Client: The target is a nucleoside diphosphate kinase regulator from the Bacteroidota/Chlorobiota group, possibly one domain of it. The site mixes aromatic and aliphatic side chains with charged ones. How can a helical minibinder cover the greasy parts without stranding polar groups away from water?

Target: MSGIMQKEIILSKLDSQRLRERISLTKTTKESYALLNEISKAVIVEPQEIPADVVTMNSIVQFQYSKKAWEMQIVYPEDADIQKNKVSIFAPIAAALIGYKKGDVVDWSVPGGSIQLEILNIIYQPEAAGDFHL

Starting binder: QDIIEEAEKLFKASKKSDDPDDIYFRLLMFYEYLYYQFIPVEARIKKDEDKDEKKKYKKKRKKYRKTMEKLAKELKKILKQ

Predicted starting complex, target first:
């Protein structure tokens, strides 16, 4: 038996429901299919119980790429705005980060292979801030 | 804000940058942002045969097509280096 286990992401019940709803409204793509598959395997918790170091919808996450730290807010598609660093969950980079926690290294599928991103900090998590209505 | 204008700012910045990882990341992020503009709608338009919605989609796709092609070209150029 391999000692390597696929890590399940953590999602709030609310985020899981909202993500499934948006996915149902889109064209099936490799990216949306992969996102739905990840969601189906997720550990589901109530919004009040999600750990503060988990990347959730509407979180502002800081992560390492190469020698530099980057920030983005992971949002639903209708809120995407490249000028404000608000990135749709359907973008592969956002999908790579959702549900993982501070200290995790995730794989971002890009043309030519895979890029590793390390989650450095969750600058804003709605659940930790009490913003459960977002 | 004009997304095409923002893309041109990015192309200008890419010529001045000495950090290829920074430019690659920014170009790829912009490409992924634009990619969303088309994929969520395409399958619905084909199914519904709604002429007005189909026309809006085609116009939007045409508006960004050259920018997407330029982004893809620059990404390929960076990968060859």
């Amino acid at each position: 038996m391999s000692g390597i286990m696929q890590k399940e992401i953590i999602l709030s019940k609310l985020d899981s429901q909202r993500l499934r709803e948006r996915i149902s409204l889109t064209k099936t793509t490799k990216e949306s299919y992969a996102l739905l598959n990840e969601i189906s395997k997720a550990v589901i918790v109530e919004p009040q119980e999600i750990p503060a170091d988990v990347v959730t919808m509407n979180s502002i996450v800081q992560f390492q790429y190469s020698k530099k730290a980057w920030e983005m807010q992971i949002v639903y598609p209708e809120d995407a705005d490249i000028q404000k660093n608000k990135v749709s969950i359907f973008a592969p980079i956002a999908a790579a980060l959702i549900g993982y926690k501070k200290g995790d290294v995730v794989d971002w599928s890009v043309p030519g292979g895979s890029i590793q991103l390390e989650i450095l900090n969750i600058i804003y998590q709605p659940e930790a801030a009490g913003d459960f209505h977002l | 804000q004009d997304i095409i204008e923002e893309a041109e700012k990015l192309f200008k910045a890419s010529k001045k940058s000495d950090d290829p990882d920074d430019i690659y990341f920014r170009l790829l992020m912009f490409y992924e942002y634009l990619y969303y503009q088309f994929i969520p709608v395409e399958a619905r338009i084909k199914k519904d045969e709604d002429k007005d919605e189909k026309k809006k989609y085609k116009k939007k796709r045409k508006k960004y097509r050259k920018t997407m092609e330029k982004l893809a070209k620059e990404l390929k150029k960076i990968l060859k280096q």

Consultant: That depends on the position, and most of the contacts come from the binder's second helix. All structures and verdicts on binding here come from computation, not measurement. Each mutant is compared with the parent, the best design up to that point.

Client: What about Arg44→Tyr? This second-helix arginine has no stable contact with the target.

Consultant: The calculation is indifferent, so the parent stays. The tyrosine reaches target Leu25 and Glu78, but these peripheral contacts apparently add little.

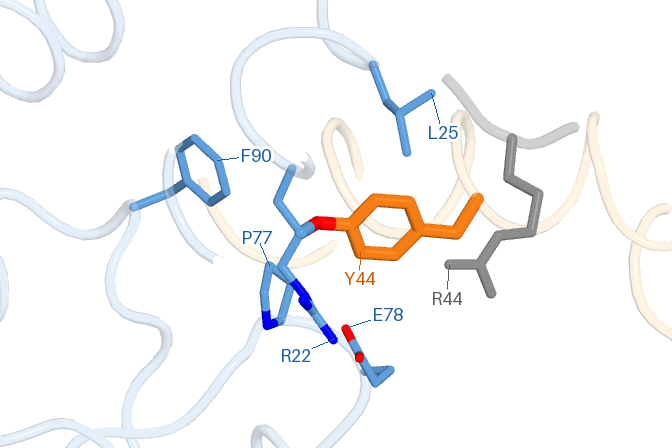
Arg44→Tyr near target Leu25 and Glu78, with the old side chain gray, the new one orange and target residues blue. Dashes in these pictures mark polar contacts in a single prediction; the discussion ignores those that don't recur across predictions.

Client: And Asp22→Trp + Glu32→Tyr, on the same helix? Asp22 forms a salt bridge with target Lys68 and touches Trp70. Glu32 lies against target Pro92 and hydrogen-bonds to Trp108 and the Ile93 backbone.

Consultant: This is strongly disfavored by the calculation. No reliable pose emerges. Replacing both carboxylates with bulky rings probably sacrifices their polar pairings, though either mutation could be responsible.

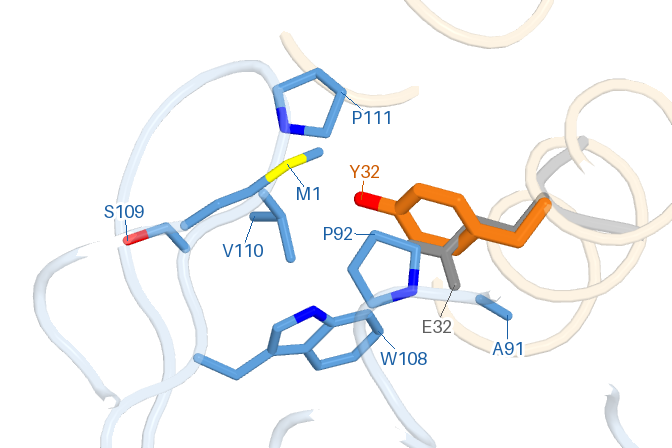
Glu32→Tyr with target Pro92 and Trp108.

Client: Consider Glu6→Asp + Glu32→His + Ile39→Asp. Glu6, on the first helix, hydrogen-bonds to target Gln83, while Ile39, on the second, grazes target Lys27 and Thr29.

Consultant: The calculation heavily disfavors it and cannot place the binder with confidence. Histidine may be unable to reproduce Glu32's hydrogen bonds, but the other mutations cloud that inference.

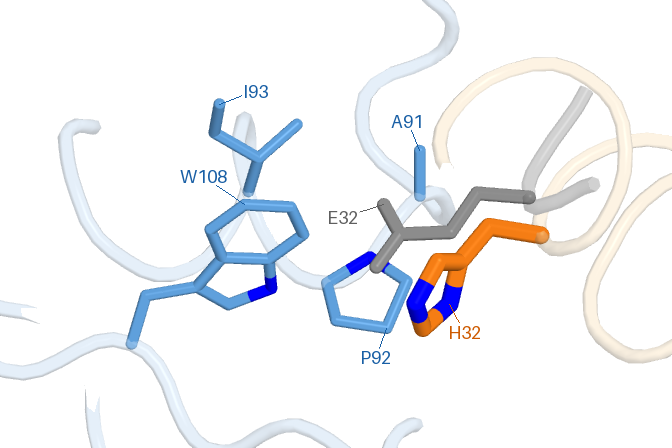
Glu32→His with target Pro92, Ile93 and Trp108.

Client: What does Tyr33→Asn do? The tyrosine rests against the target loop of Ala80, Asp81 and Ile82.

Consultant: It is disfavored by the calculation. Asparagine keeps only Ile82, suggesting that a small polar side chain covers this loop less well than a ring.

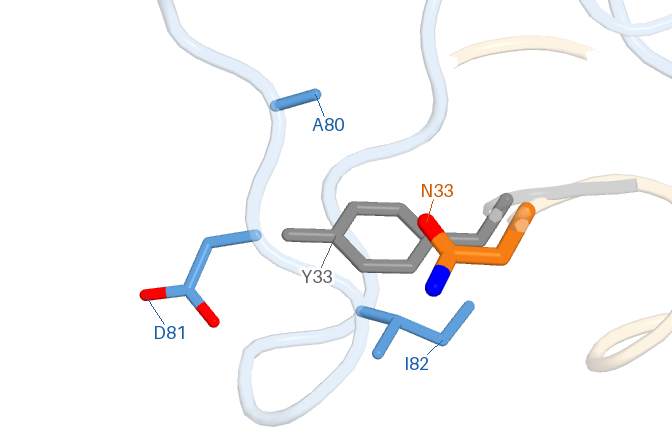
Tyr33→Asn with target Ala80, Asp81 and Ile82.

Client: How about Glu6→Leu + Tyr36→Val? Glu6 has its bond to Gln83, and Tyr36 leans on target Phe90.

Consultant: The calculation favors the pair, which becomes the parent. Leu6 has no lasting contact, while Val36 meets target Ser88, Phe90 and Ala91. A compact side chain may let the helix settle closer, though neither mutation is isolated and other contacts shift too.

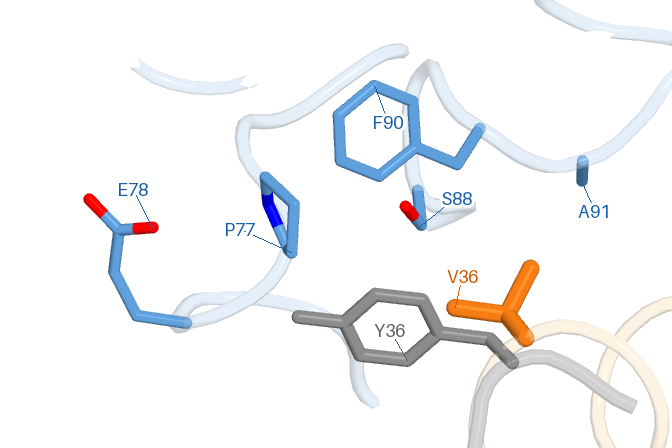
Tyr36→Val with target Ser88, Phe90 and Ala91.

Client: Take Leu28→Val + Met29→Arg + Glu32→Gln. Leu28 touches target Trp108 and Val110, Met29 sits among target Met72, Val87, Ile93 and Trp108, and Glu32 has its hydrogen bonds.

Consultant: It is neither favored nor disfavored, and the parent stays. Val28 adds target Pro111, and Arg29 trades the hydrophobic patch for a hydrogen bond to target Asn85. Gln32 still bonds to Trp108 and switches backbone partners to Ser109, so hydrogen bonding may matter more there than charge.

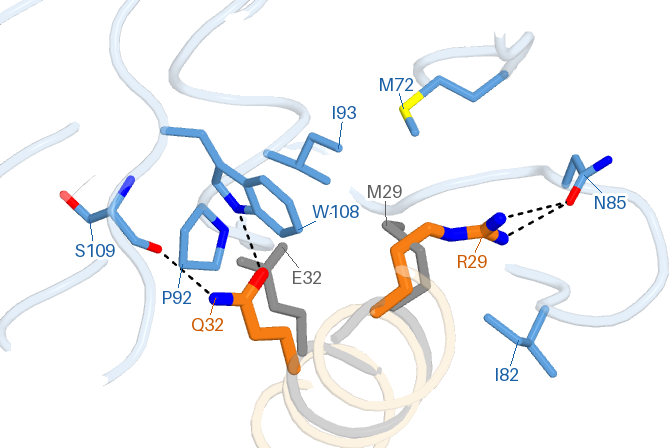
Glu32→Gln and Met29→Arg with target Asn85, Trp108 and Ser109.

Client: And Asp22→Ile + Arg26→Ile + Glu32→Ile? Besides the two acids, this changes Arg26, which touches target Trp70 and sits near the like-charged Lys68.

Consultant: That combination is sharply disfavored by the calculation. It yields no trustworthy pose. Any relief of charge repulsion is probably outweighed by losing the salt bridge and hydrogen bonds.

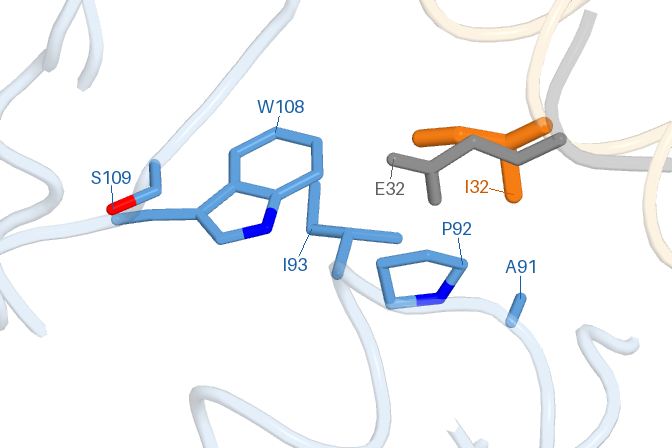
Glu32→Ile with target Pro92, Ile93 and Trp108.

Client: What of Phe30→Leu, where the ring contacts target Ile82?

Consultant: The calculation sees no real difference, so Phe30 stays. Leucine only skims Ile82, which suggests that this contact contributes little.

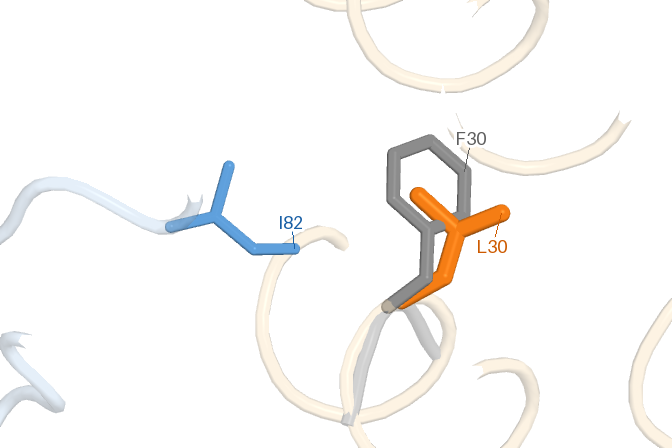
Phe30→Leu with target Ile82.

Client: How does Tyr24→Trp + Met29→Leu fare? Tyr24 lies against target Tyr65 and Ile115, and Met29 occupies its hydrophobic patch.

Consultant: The calculation disfavors it by a wide margin. Trp24 keeps the same partners, while Leu29 retains only Ile93. Branched leucine or bulky tryptophan may fit poorly. Lost methionine contacts alone are an incomplete explanation, since the Arg29 mutant gives them up without an overall penalty.

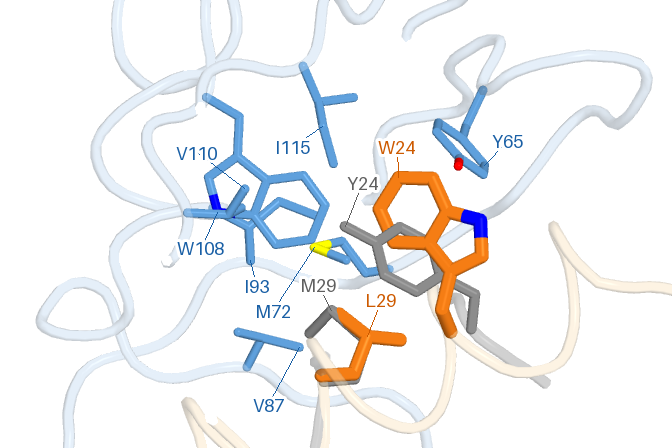
Met29→Leu and Tyr24→Trp with target Tyr65, Ile93 and Ile115.

Client: And Pro40→Met? This proline, in the second helix, makes no consistent target contact.

Consultant: Favored by the calculation, it becomes the parent. Methionine reaches target Phe90, and binder Tyr35 gains target Pro92 while losing a hydrogen bond to Thr29. The likely benefits are nonpolar cover for Phe90 and a more regular helix, since proline lacks a backbone hydrogen-bond donor.

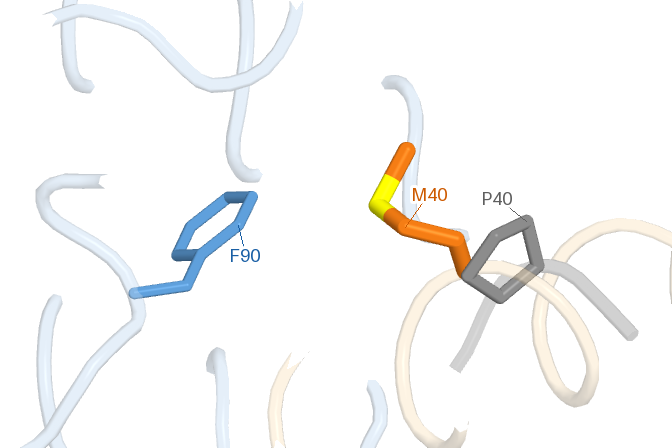
Pro40→Met with target Phe90.

Client: What about Leu28→Ile, beside target Trp108 and Val110?

Consultant: The calculation rates it level with the parent, which stays. Isoleucine keeps both partners, so the branching seems unimportant.

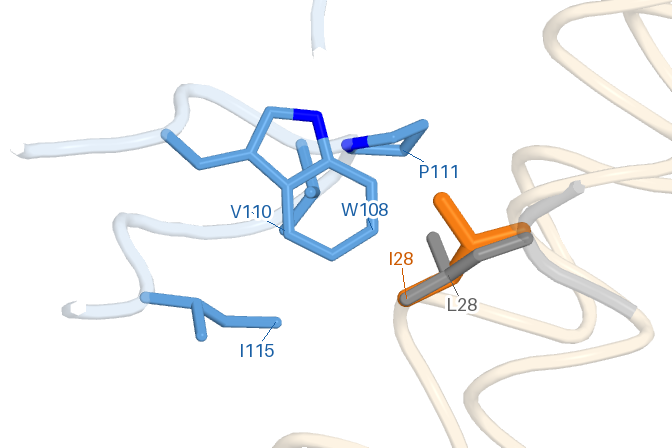
Leu28→Ile with target Trp108 and Val110.

Client: Consider Asp21→Arg + Phe25→Tyr + Glu32→Phe. Asp21 hydrogen-bonds to target Ser66, Phe25 nestles among target Phe63, Tyr65, Trp70, Ile93 and Trp108, and Glu32 bonds to Ile93 and Trp108.

Consultant: It is strongly disfavored by the calculation. Arg21 bonds to the Ser66 backbone, Tyr25 keeps only Phe63 and Trp70, and Phe32 makes contact without hydrogen bonds. A hydroxyl in the greasy pocket and the missing bonds are both plausible costs.

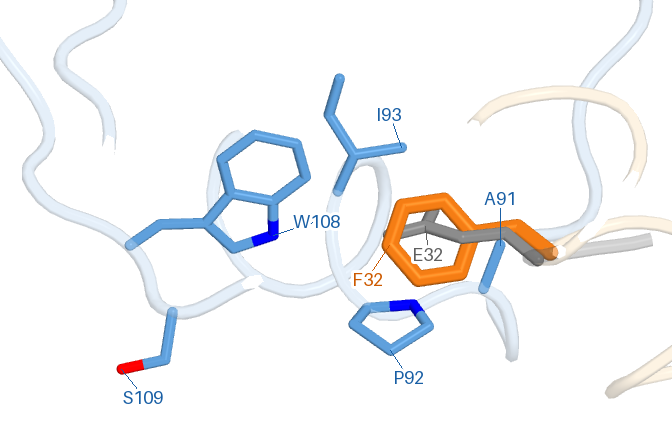
Glu32→Phe with target Ala91, Pro92, Ile93 and Trp108.

Client: And Lys47→Met, far along the second helix, where the lysine has no regular partner?

Consultant: The calculation has no preference, and Lys47 stays. Methionine merely brushes target Leu25 and Lys27, probably too lightly to matter.

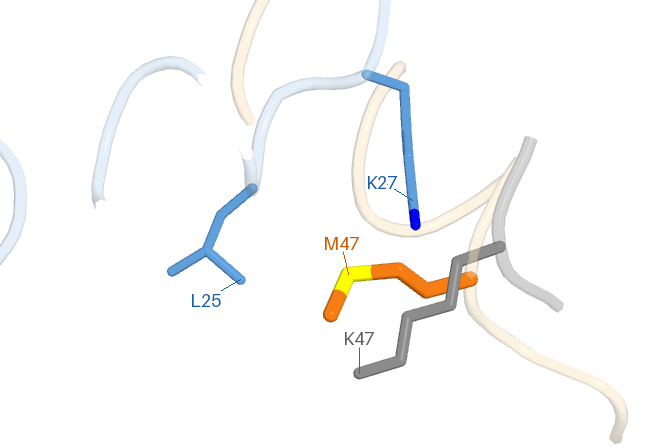
Lys47→Met with target Leu25 and Lys27.

Client: How about Leu28→Met + Glu32→Ile + Lys76→Val? The first two border target Trp108, and Lys76, on the third helix, touches target Pro111 and Gly112.

Consultant: The calculation disfavors this mutant. Met28 keeps leucine's partners, Ile32 touches Ala91 and Trp108 without hydrogen bonding, and Val76 loses contact. Either loss could explain the result.

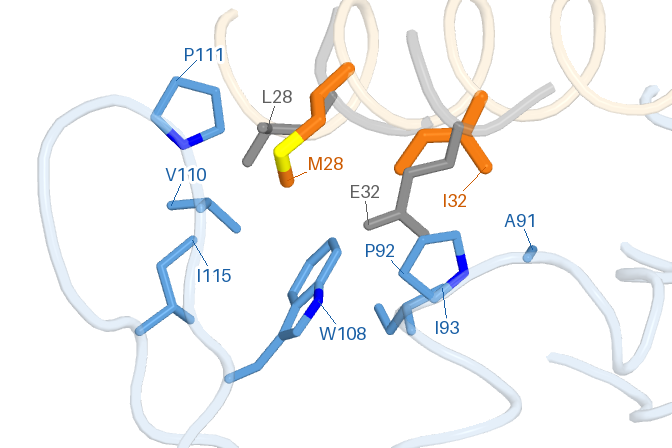
Glu32→Ile and Leu28→Met with target Ala91, Trp108 and Val110.

Client: Take Leu28→Glu + Tyr35→Asn + Lys46→Glu. Leu28 meets target Trp108 and Val110, Tyr35 meets target Glu31 and Pro92, and Lys46 meets target Lys27.

Consultant: This set is favored by the calculation and becomes the parent. Glu28 keeps both partners, presumably through its methylenes, Asn35 only grazes Glu31, and Glu46 has no settled contact. Removing a positive charge near Lys27 may help, but the contacts offer no clear explanation and no mutation can be credited alone.

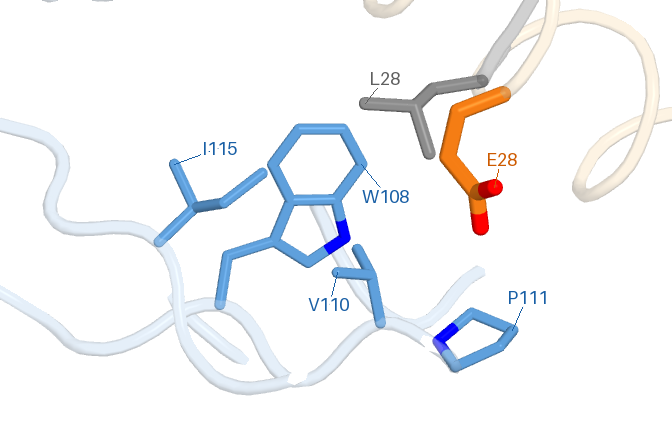
Leu28→Glu with target Trp108 and Val110.

Client: What about Asp2→Met + Phe25→Ile? Asp2, on the first helix, has no stable partner, and Phe25 fills the aromatic pocket.

Consultant: It comes out even in the calculation, so the parent stands. Met2 reaches target Gln83, and Ile25 keeps all of phenylalanine's partners except Ile93. The pocket seems to accept an aliphatic group, unless Met2 masks a loss.

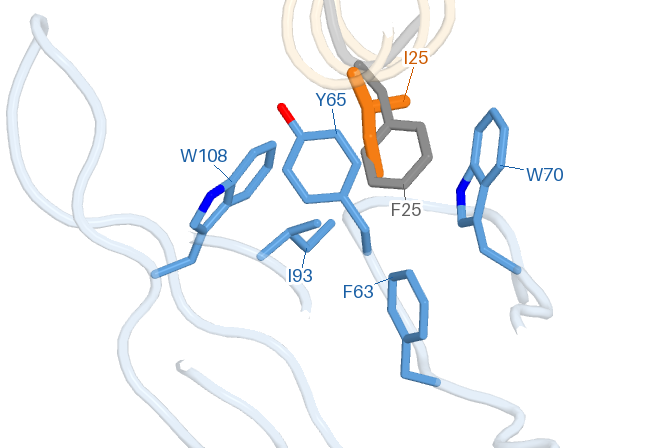
Phe25→Ile with target Phe63, Tyr65, Trp70 and Trp108.

Client: And Asp22→Asn + Met40→Ser + Glu46→Lys? Asp22 pairs with target Lys68, Met40 now touches target Pro77 and Phe90, and Glu46 is free.

Consultant: That is disfavored by the calculation. Asn22 keeps Trp70 but loses the salt bridge, and neither Ser40 nor Lys46 holds a contact. The lost charge pair and nonpolar cover may both contribute.

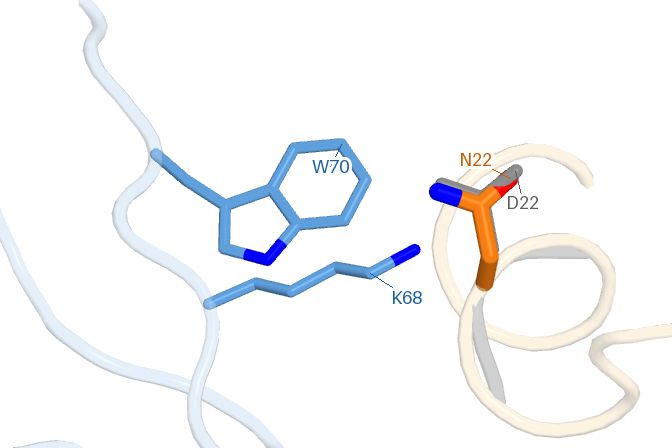
Asp22→Asn with target Lys68 and Trp70.

Client: How does Phe25→Asn + Glu28→Tyr do? Phe25 sits in the pocket, and Glu28 lies along target Trp108 and Val110.

Consultant: The calculation disfavors it severely. No dependable pose forms. A small polar amide probably suits the pocket badly, though tyrosine might also crowd position 28.

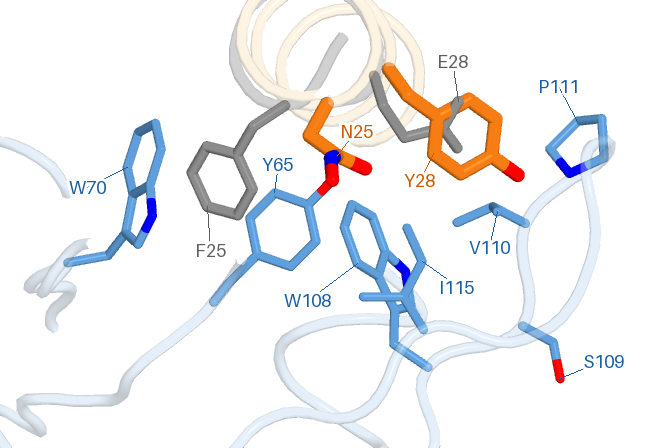
Phe25→Asn and Glu28→Tyr with target Tyr65, Trp70, Trp108 and Val110.

Client: Which design is best overall?

Consultant: The one carrying Glu6→Leu + Leu28→Glu + Tyr35→Asn + Tyr36→Val + Pro40→Met + Lys46→Glu. The calculation strongly favors it over the start, and its predicted interface is confident.

Final binder: QDIIELAEKLFKASKKSDDPDDIYFRLEMFYEYLNVQFIMVEARIEKDEDKDEKKKYKKKRKKYRKTMEKLAKELKKILKQ

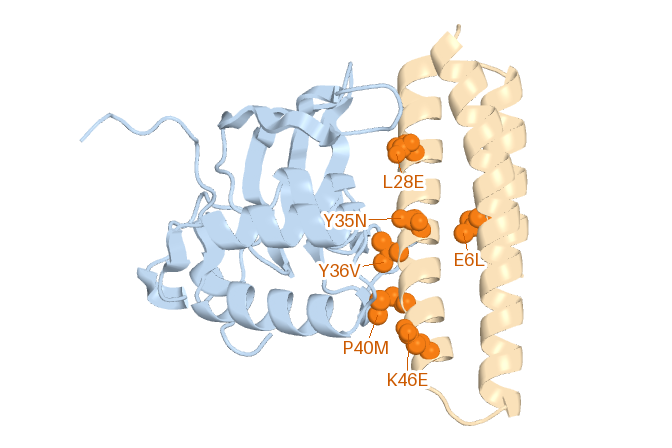
The final complex, with the target pale blue, the binder pale orange and side chains that differ from the start as orange spheres.

Client: So what does this target want from a binder?

Consultant: The predictions favor a helix with hydrophobic contacts and a few well-placed polar groups. Binder position 25 suits phenylalanine, or perhaps isoleucine, in the pocket around target Phe63, Tyr65 and Trp70. Position 32 suits glutamate or glutamine, hydrogen-bonding to target Trp108 and nearby backbone. Position 22 suits aspartate opposite target Lys68. The evidence for these comes from combined mutations, so it remains an inference.

Single mutations support tyrosine over asparagine at 33, against the target's Ile82 loop, and methionine over proline at 40, against target Phe90. Compact valine at 36 belongs to a favored pair. Position 28 accepts several non-aromatic side chains, and the mutations at 30, 44 and 47 make little predicted difference.

The predictions argue against rings or purely hydrophobic groups at 32, polar groups at 25, losing the charge at 22, and combining tryptophan at 24 with leucine at 29.